Interviewer: A phenylalanine on a loop of our target, a TfoX family protein from Pseudomonadota, nestles between the framework and CDR3 of the starting nanobody.

The target is: MSNPLGARHLIQHSEVLIMQNEFYQDLFASFGDIKMRKMFGVAGIYCDGLFFAIIADNELWLKVDTETRAAFEAIGAEQFIFEMKKKSSSTPYYKAPEDIFDDEDNLHYWTQLALGAALRNKTSPKSKKRAR

The starting nanobody is: QVQLVESGGGLVQPGGSLRLSCAASGFTFSGSTMTWVRQAPGKGPEWIAVITSGDNVDRTDSTKGRFTISRDNAKNTLYLQMTSLKPEDTALYYCAKNPDDSSYGLFEYRGPGTQVTVSS

The predicted pose of the binder on its target:
């Protein structure tokens, strides 16, 4: 199964980022003001200031929290594992189901789960440990 | 408008010490998770240490406890205390802001870096 943006060139440069930006801005446009931001090794996606998704390894990964994790696990969604030298950490991001890209009901369902997780994370004010 | 400006790098002999600083502005520093990352020439980035808004710390085993991250919220400044420096610590050191408190490997903003060169 291939990512619609899957190509070697996606790992290399502003040309690839421009194409990814347009695709994902169009995909999520109905949810709010979409901003994409290049990060160290990935791209981040914000909706009205809520950081809810990343693009890594040419795949879309959605933010998950304790309230929504079971939905992703129930479909066997892969968890994004952050790899740096001598550090491997699970993250609160799970691979978006493939049908999100061509089914409006699935797009709405999974995106609302991610936005809810992002909102709850942003409004958690205490000295909370990372989700590890 | 987020700005991160690193300083304190330089040339140091093996066994020496340096304290890196990162001056932060344009965001609520005390509410943010902050990270030090280094990158040697021709190599990928290496995560060094993270400190959360609640002062929880985690750090890479690769520096074997020689580096200590800290923050001063009153001065909006992040620090990396480096001791027992080795030639393999030679790298450009970046201060980075994480986008939230739940992901250590995602860096929303980073500064231009400060060079640390360990050479005899």
């Amino acid at each position: 199964m291939s990512n619609p943006l899957g190509a070697r060139h996606l790992i290399q440069h502003s040309e690839v980022l421009i194409m990814q930006n347009e695709f994902y801005q169009d995909l999520f446009a109905s949810f709010g003001d979409i901003k994409m931001r290049k990060m160290f090794g990935v791209a981040g996606i914000y909706c009205d200031g809520l950081f809810f998704a990343i693009i890594a390894d040419n795949e879309l990964w959605l933010k998950v929290d304790t309230e929504t994790r079971a939905a992703f696990e129930a479909i066997g969604a892969e968890q994004f594992i952050f790899e740096m030298k001598k550090k491997s950490s699970s993250t609160p991001y799970y691979k978006a189901p493939e049908d999100i890209f061509d089914d409006e009901d699935n797009l709405h369902y999974w995106t609302q789960l991610a936005l809810g997780a992002a909102l709850r994370n942003k409004t958690s004010p205490k000295s909370k440990k990372r989700a590890r | 408008q987020v700005q991160l400006v690193e300083s304190g790098g330089g040339l140091v002999q093996p066994g020496g010490s340096l304290r890196l600083s990162c001056a932060a502005s344009g965001f609520t520093f005390s509410g943010s998770t902050m990270t030090w990352v280094r990158q040697a020439p021709g190599k990928g980035p290496e995560w060094i240490a993270v400190i959360t808004s609640g002062d929880n710390v985690d750090r890479t085993d690769s520096t074997k406890g020689r580096f200590t991250i800290s923050r001063d919220n009153a001065k909006n400044t992040l620090y990396l205390q480096m001791t027992s420096l080795k030639p393999e610590d030679t790298a450009l050191y970046y201060c980075a802001k994480n986008p939230d408190d739940s992901s250590y490997g995602l860096f929303e903003y980073r500064g231009p870096g400060t060079q640390v060169t360990v050479s005899s």

How do they fit together?

Designer: That residue is target F40, surrounded by binder V37, P45, F107 and R110. Other CDR3 residues rest on the target's strands. All structures and outcomes here are computed rather than measured, so real binding may differ.

Interviewer: Round one puts S102->F/S103->D into the binder's CDR3. What happens?

Designer: S102 hydrogen bonds to target K63, while S103 grazes target P92 and Y93. The variant is predicted to bind more weakly and has no reliable placement. Losing the hydrogen bond may contribute, but either mutation could be responsible.

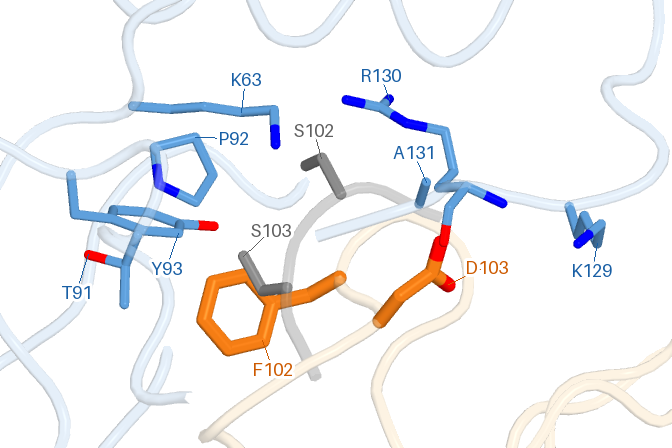
S102->F/S103->D near target K63, P92 and Y93, with old side chains gray, new ones orange and target residues blue. Throughout, dashed lines are the polar contacts of just the one model drawn; the text follows the consensus of the predictions, so the two can differ.

Interviewer: What about D55->G/S102->T, again from the starting design?

Designer: D55, in CDR2, has no lasting target contact, and S102 has its bond to target K63. The prediction is essentially unchanged. T102 rests against target P92 instead, suggesting that the hydrogen bond is replaceable. The starting design stays.

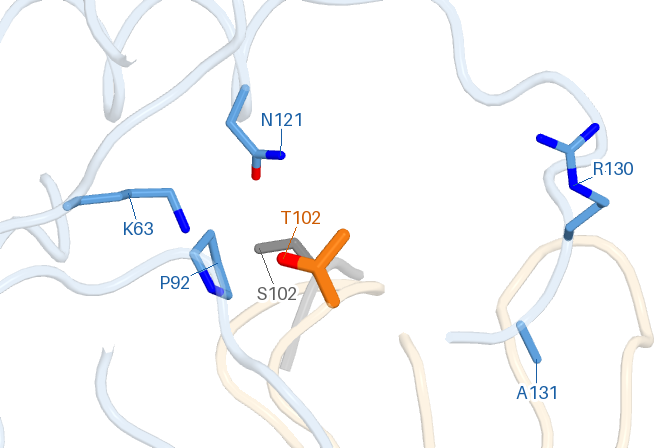
S102->T beside target K63, P92 and N121.

Interviewer: And D58->Y/Y104->S?

Designer: D58, in CDR2, forms salt bridges with target K87 and R132, and Y104, in CDR3, leans on that same arginine. This is a much poorer predicted binder, with no dependable bound arrangement. Removing both a complementary charge and a broad ring probably costs too much.

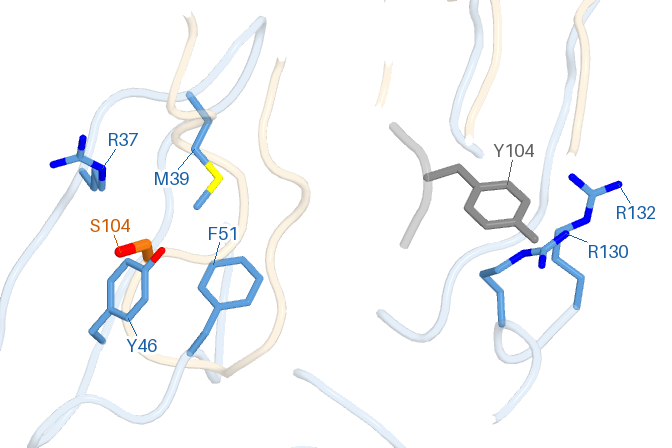
Y104->S, with the variant overlaid on the earlier pose, near target R130 and R132.

Interviewer: Round four is F107->W/E108->V. What do those residues touch?

Designer: F107 lies against target F40 and M84. E108 hydrogen bonds to target Y46 and has a backbone hydrogen bond with target R37. The pair comes out far behind in the prediction, and its position is uncertain. Tryptophan may crowd the hydrophobic patch, while valine's side chain cannot hydrogen bond.

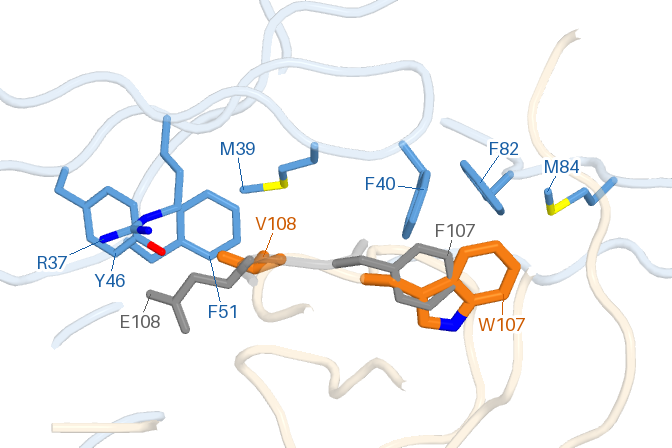
F107->W/E108->V among target R37, F40, Y46 and M84.

Interviewer: How does D58->W/L106->A fare?

Designer: D58 holds its salt bridges, and L106 sits among target V42, F51, I54 and Y93. The variant is expected to be a much weaker binder. No convincing complex emerges, but alanine would plausibly leave that hydrophobic cluster underfilled, and tryptophan cannot replace a negative charge.

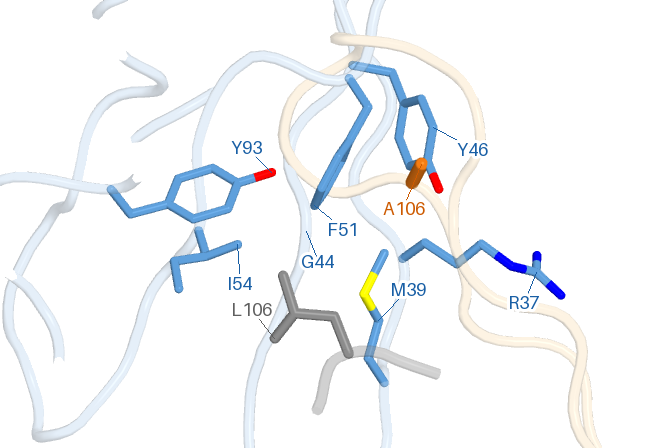
L106->A, with the variant superimposed on the earlier pose, near target F51, I54 and Y93.

Interviewer: What happens with S103->P/G105->V?

Designer: S103 brushes target P92 and Y93, and G105 only just reaches target F82. Predicted binding is weaker, with no trustworthy pose. Both replacements restrict the backbone, which might keep CDR3 from taking a suitable shape.

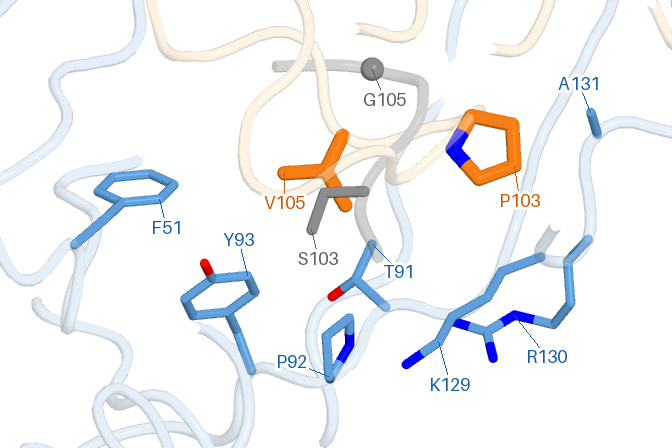
S103->P/G105->V near target F51, P92 and Y93.

Interviewer: Round seven brings P99->V/G105->A. Where do those sit?

Designer: P99, early in CDR3, rests on target F51, and G105 skims target F82. The modelled interface improves, making this the best design so far. V99 keeps the F51 contact, and A105 now presses against F82. Binder F107 and R110 gain target M39, although L106 loses F51. Small hydrophobic side chains may fit these aromatic surfaces well, but neither mutation can be credited alone.

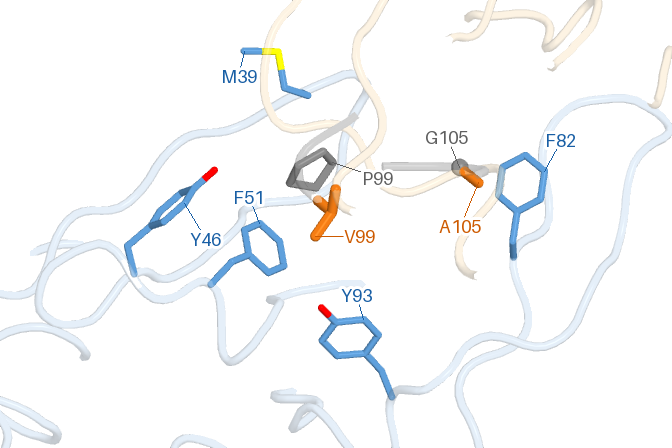
P99->V/G105->A with target M39, F51 and F82.

Interviewer: With those carried forward, what does T28->S/V99->I do?

Designer: T28, in CDR1, makes no regular contact, while V99 touches target F51. The result is a poorer predicted binder. S28 stays unengaged, I99 still meets F51, and binder L106 even gains target V42, so the contacts don't explain the decline.

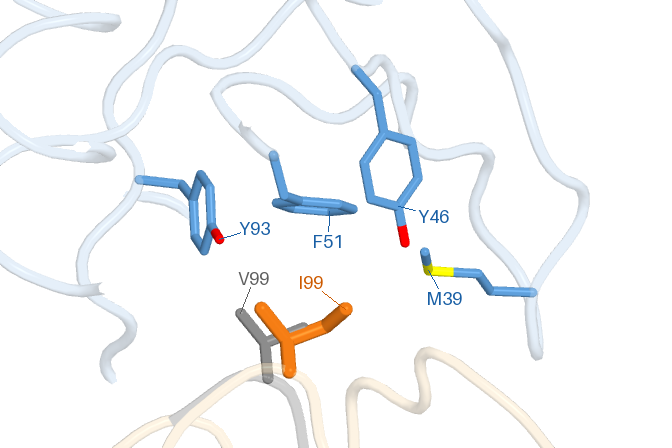
V99->I beside target M39, Y46 and F51.

Interviewer: And V99->Y/A105->E?

Designer: V99 and A105 lie against target F51 and F82, respectively. The modelled interface deteriorates sharply. Y99 contacts target Y46 and F51 and hydrogen bonds to the F51 backbone, while E105 reaches target F80 and F82. However, the binder shifts and its E108 loses the bond to Y46. The larger side chains may gain their contacts by displacing a more favorable arrangement.

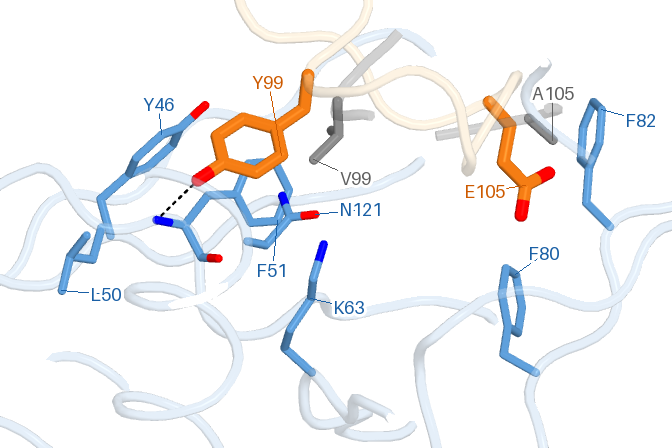
V99->Y/A105->E among target Y46, F51, F80 and F82.

Interviewer: What comes of V99->L/E108->W in round ten?

Designer: V99 contacts target F51, and E108 hydrogen bonds to target Y46. This variant is predicted to bind far more weakly and cannot be placed with confidence. A bulky ring in place of the hydrogen-bonding glutamate is a plausible cause, though leucine may also fit poorly.

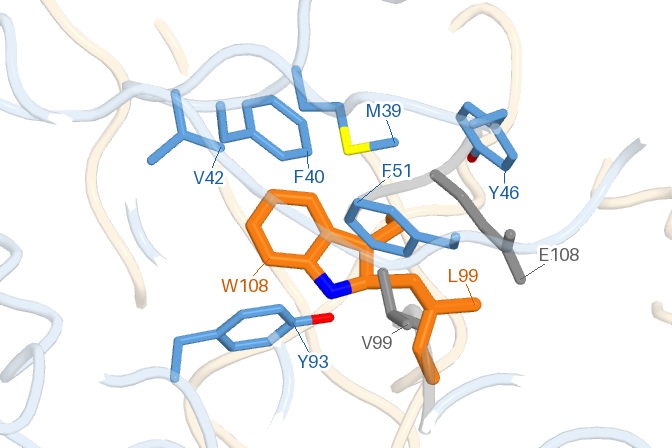
V99->L/E108->W near target F40, Y46 and F51.

Interviewer: How about S102->E/S103->K?

Designer: In the best design so far, both serines make only glancing contact, S102 with target P92 and R132, and S103 with P92 and Y93. The variant is expected to be a stronger binder, so both mutations are kept. The binder repositions, yet neither new residue has a steady target partner, leaving the gain unexplained by their contacts.

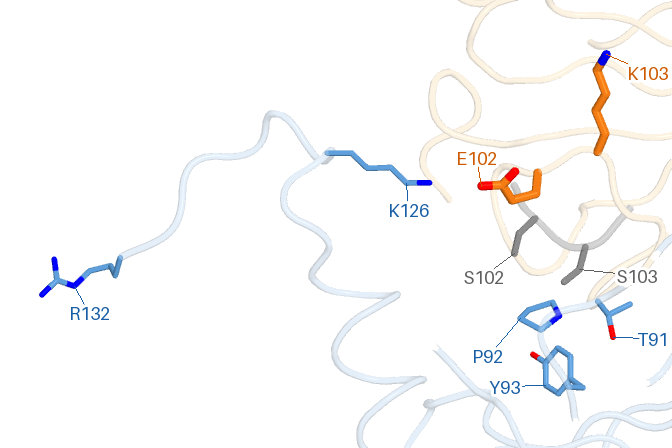
S102->E/S103->K near target P92, Y93, K126 and R132.

Interviewer: From that design, what does A105->Q/L106->T give?

Designer: A105 rests on target F82, and L106 nestles among target V42, I54, F82 and Y93. The pair comes out far behind in the prediction. The pose changes, with Q105 merely brushing target P92 and Y93 and T106 touching target F51. Polar replacements probably suit this hydrophobic surface poorly.

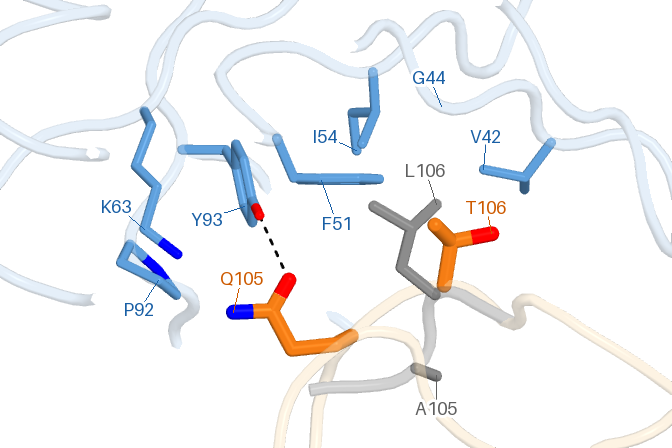
A105->Q/L106->T, with the old binder overlaid on the new pose, near target V42, F51, I54 and Y93.

Interviewer: Round thirteen is V99->P/Y104->L. What is there beforehand?

Designer: V99 meets target F51, and Y104 now lies along target T91 and P92. This is a far poorer predicted binder, without a reliable placement. Aromatic rings often stack well on proline, so losing the tyrosine may matter, as may restoring the binder's original P99.

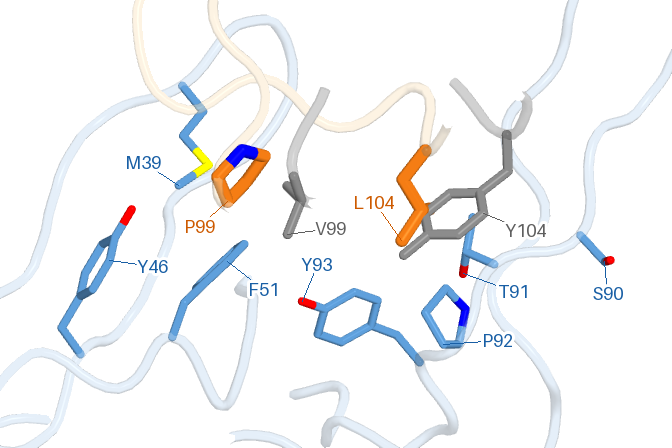
V99->P/Y104->L with target F51, T91 and P92.

Interviewer: What about K103->D/A105->S?

Designer: K103 has no consistent partner, and A105 touches target F82. The modelled interface deteriorates greatly. In a shifted pose, D103 meets target P92 and S105 retains F82. Reversing the charge or putting a hydroxyl against the ring could be costly, but the contacts don't settle which.

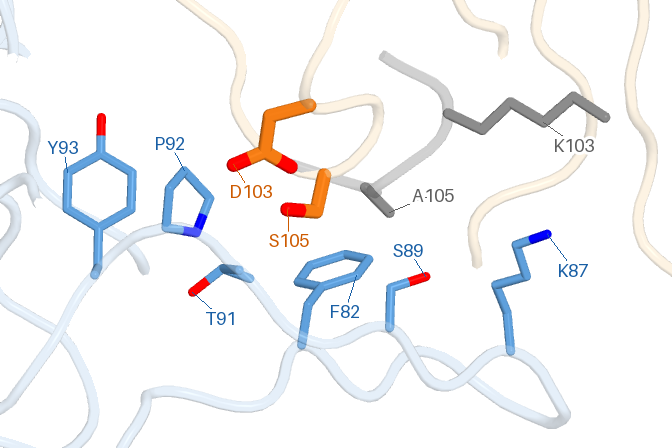
K103->D/A105->S near target F82, S89 and P92.

Interviewer: And D101->T/Y104->W?

Designer: D101 grazes target K126, while Y104 covers target T91 and P92. The variant is predicted to bind much more weakly. T101 contacts target R130, and W104 contacts target F82 and P92, which offers no clear explanation. Perhaps losing an acid near the target's basic tail hurts, or the larger ring fits awkwardly.

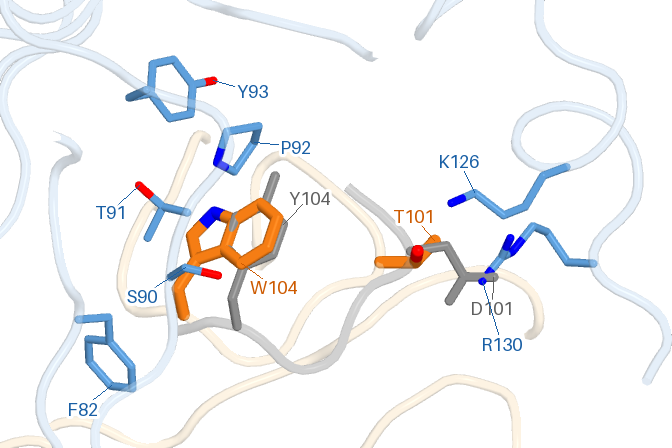
D101->T/Y104->W among target F82, P92, K126 and R130.

Interviewer: How does F107->Y/E108->L turn out?

Designer: F107 sits against target M39 and F40, and E108 has its bonds to target R37 and Y46. A much weaker binder is expected, and the pose is unresolved. Every pair that replaces E108 fares badly, suggesting that its carboxylate matters, although tyrosine's added hydroxyl could also be unwelcome here.

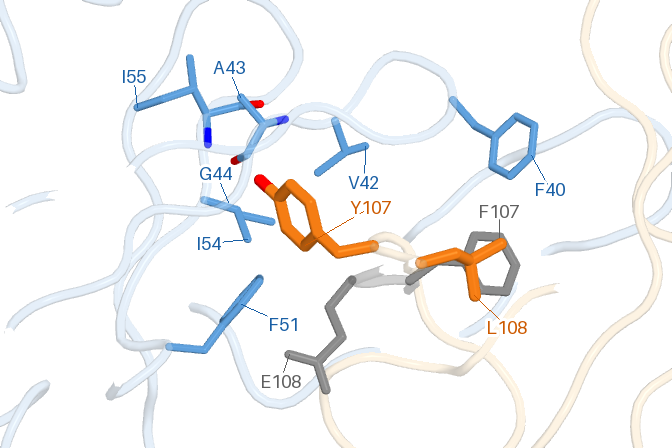
F107->Y/E108->L, with the variant laid over the earlier pose, near target F40, V42 and F51.

Interviewer: Round seventeen is T33->A/V57->I. What do those touch?

Designer: Neither T33 in CDR1 nor V57 in CDR2 keeps in contact with the target. The variant comes out ahead in the prediction and is retained. The new residues make no steady contact either, and binder F107 loses target M39. The contacts don't account for the gain, though an indirect effect on loop shape is possible.

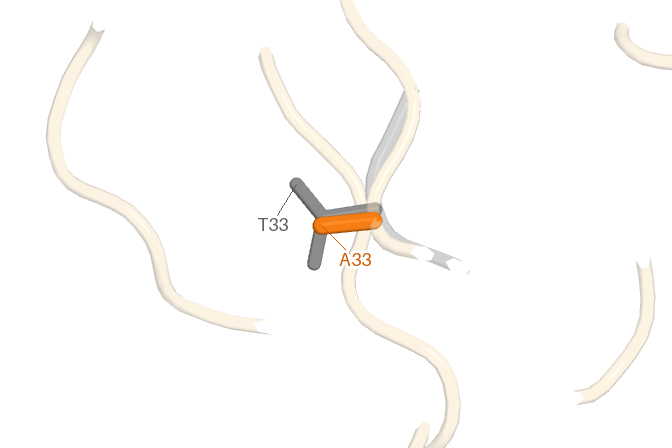
T33->A, with no target residue near enough to be drawn.

Interviewer: Which design is best overall?

Designer: That one, carrying T33->A/V57->I/P99->V/S102->E/S103->K/G105->A. It is predicted to bind far more tightly than the start, and its interface is modelled with confidence.

Its sequence is: QVQLVESGGGLVQPGGSLRLSCAASGFTFSGSAMTWVRQAPGKGPEWIAVITSGDNIDRTDSTKGRFTISRDNAKNTLYLQMTSLKPEDTALYYCAKNVDDEKYALFEYRGPGTQVTVSS

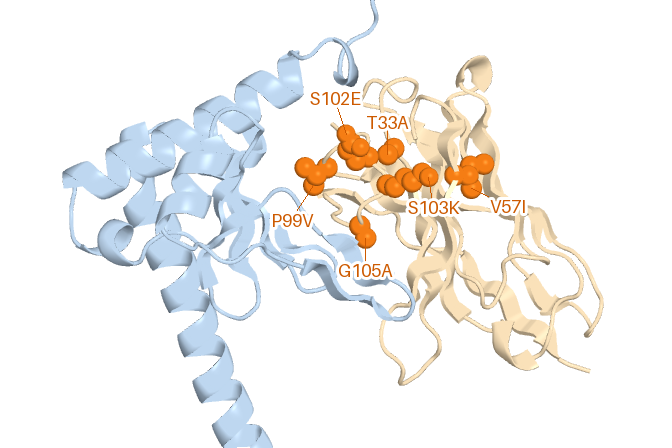
The whole final complex, with the target pale blue, the binder pale orange and side chains that differ from the start as orange spheres.

Interviewer: So what does this target want from a binder?

Designer: The predictions favor a hydrophobic center with closely fitted side chains. In CDR3, that means V99 on target F51, a small A105 on target F82, and L106 among target V42, F51, I54 and Y93. Aromatic Y104 covers target T91 and P92, and F107 meets target F40 and F82. The framework contributes too: V37, P45 and R110 surround target F40, while W47 lies on target M84 and K87 and pairs backbones with K85.

Around that center, they favor acids facing basic or polar partners. In the final model, binder D58, D100 and E102 form salt bridges with target K87, K63 and K126, respectively, and binder E108 hydrogen bonds to target Y46.

They disfavor side chains larger than valine at binder position 99, larger or more polar than alanine at 105, and smaller than leucine at 106. They also go against aspartate at 103, exchanging the rings at 104 and 107, and giving up the acids at 58, 101 and 108. Because every mutation comes paired with another, each of these preferences remains an inference.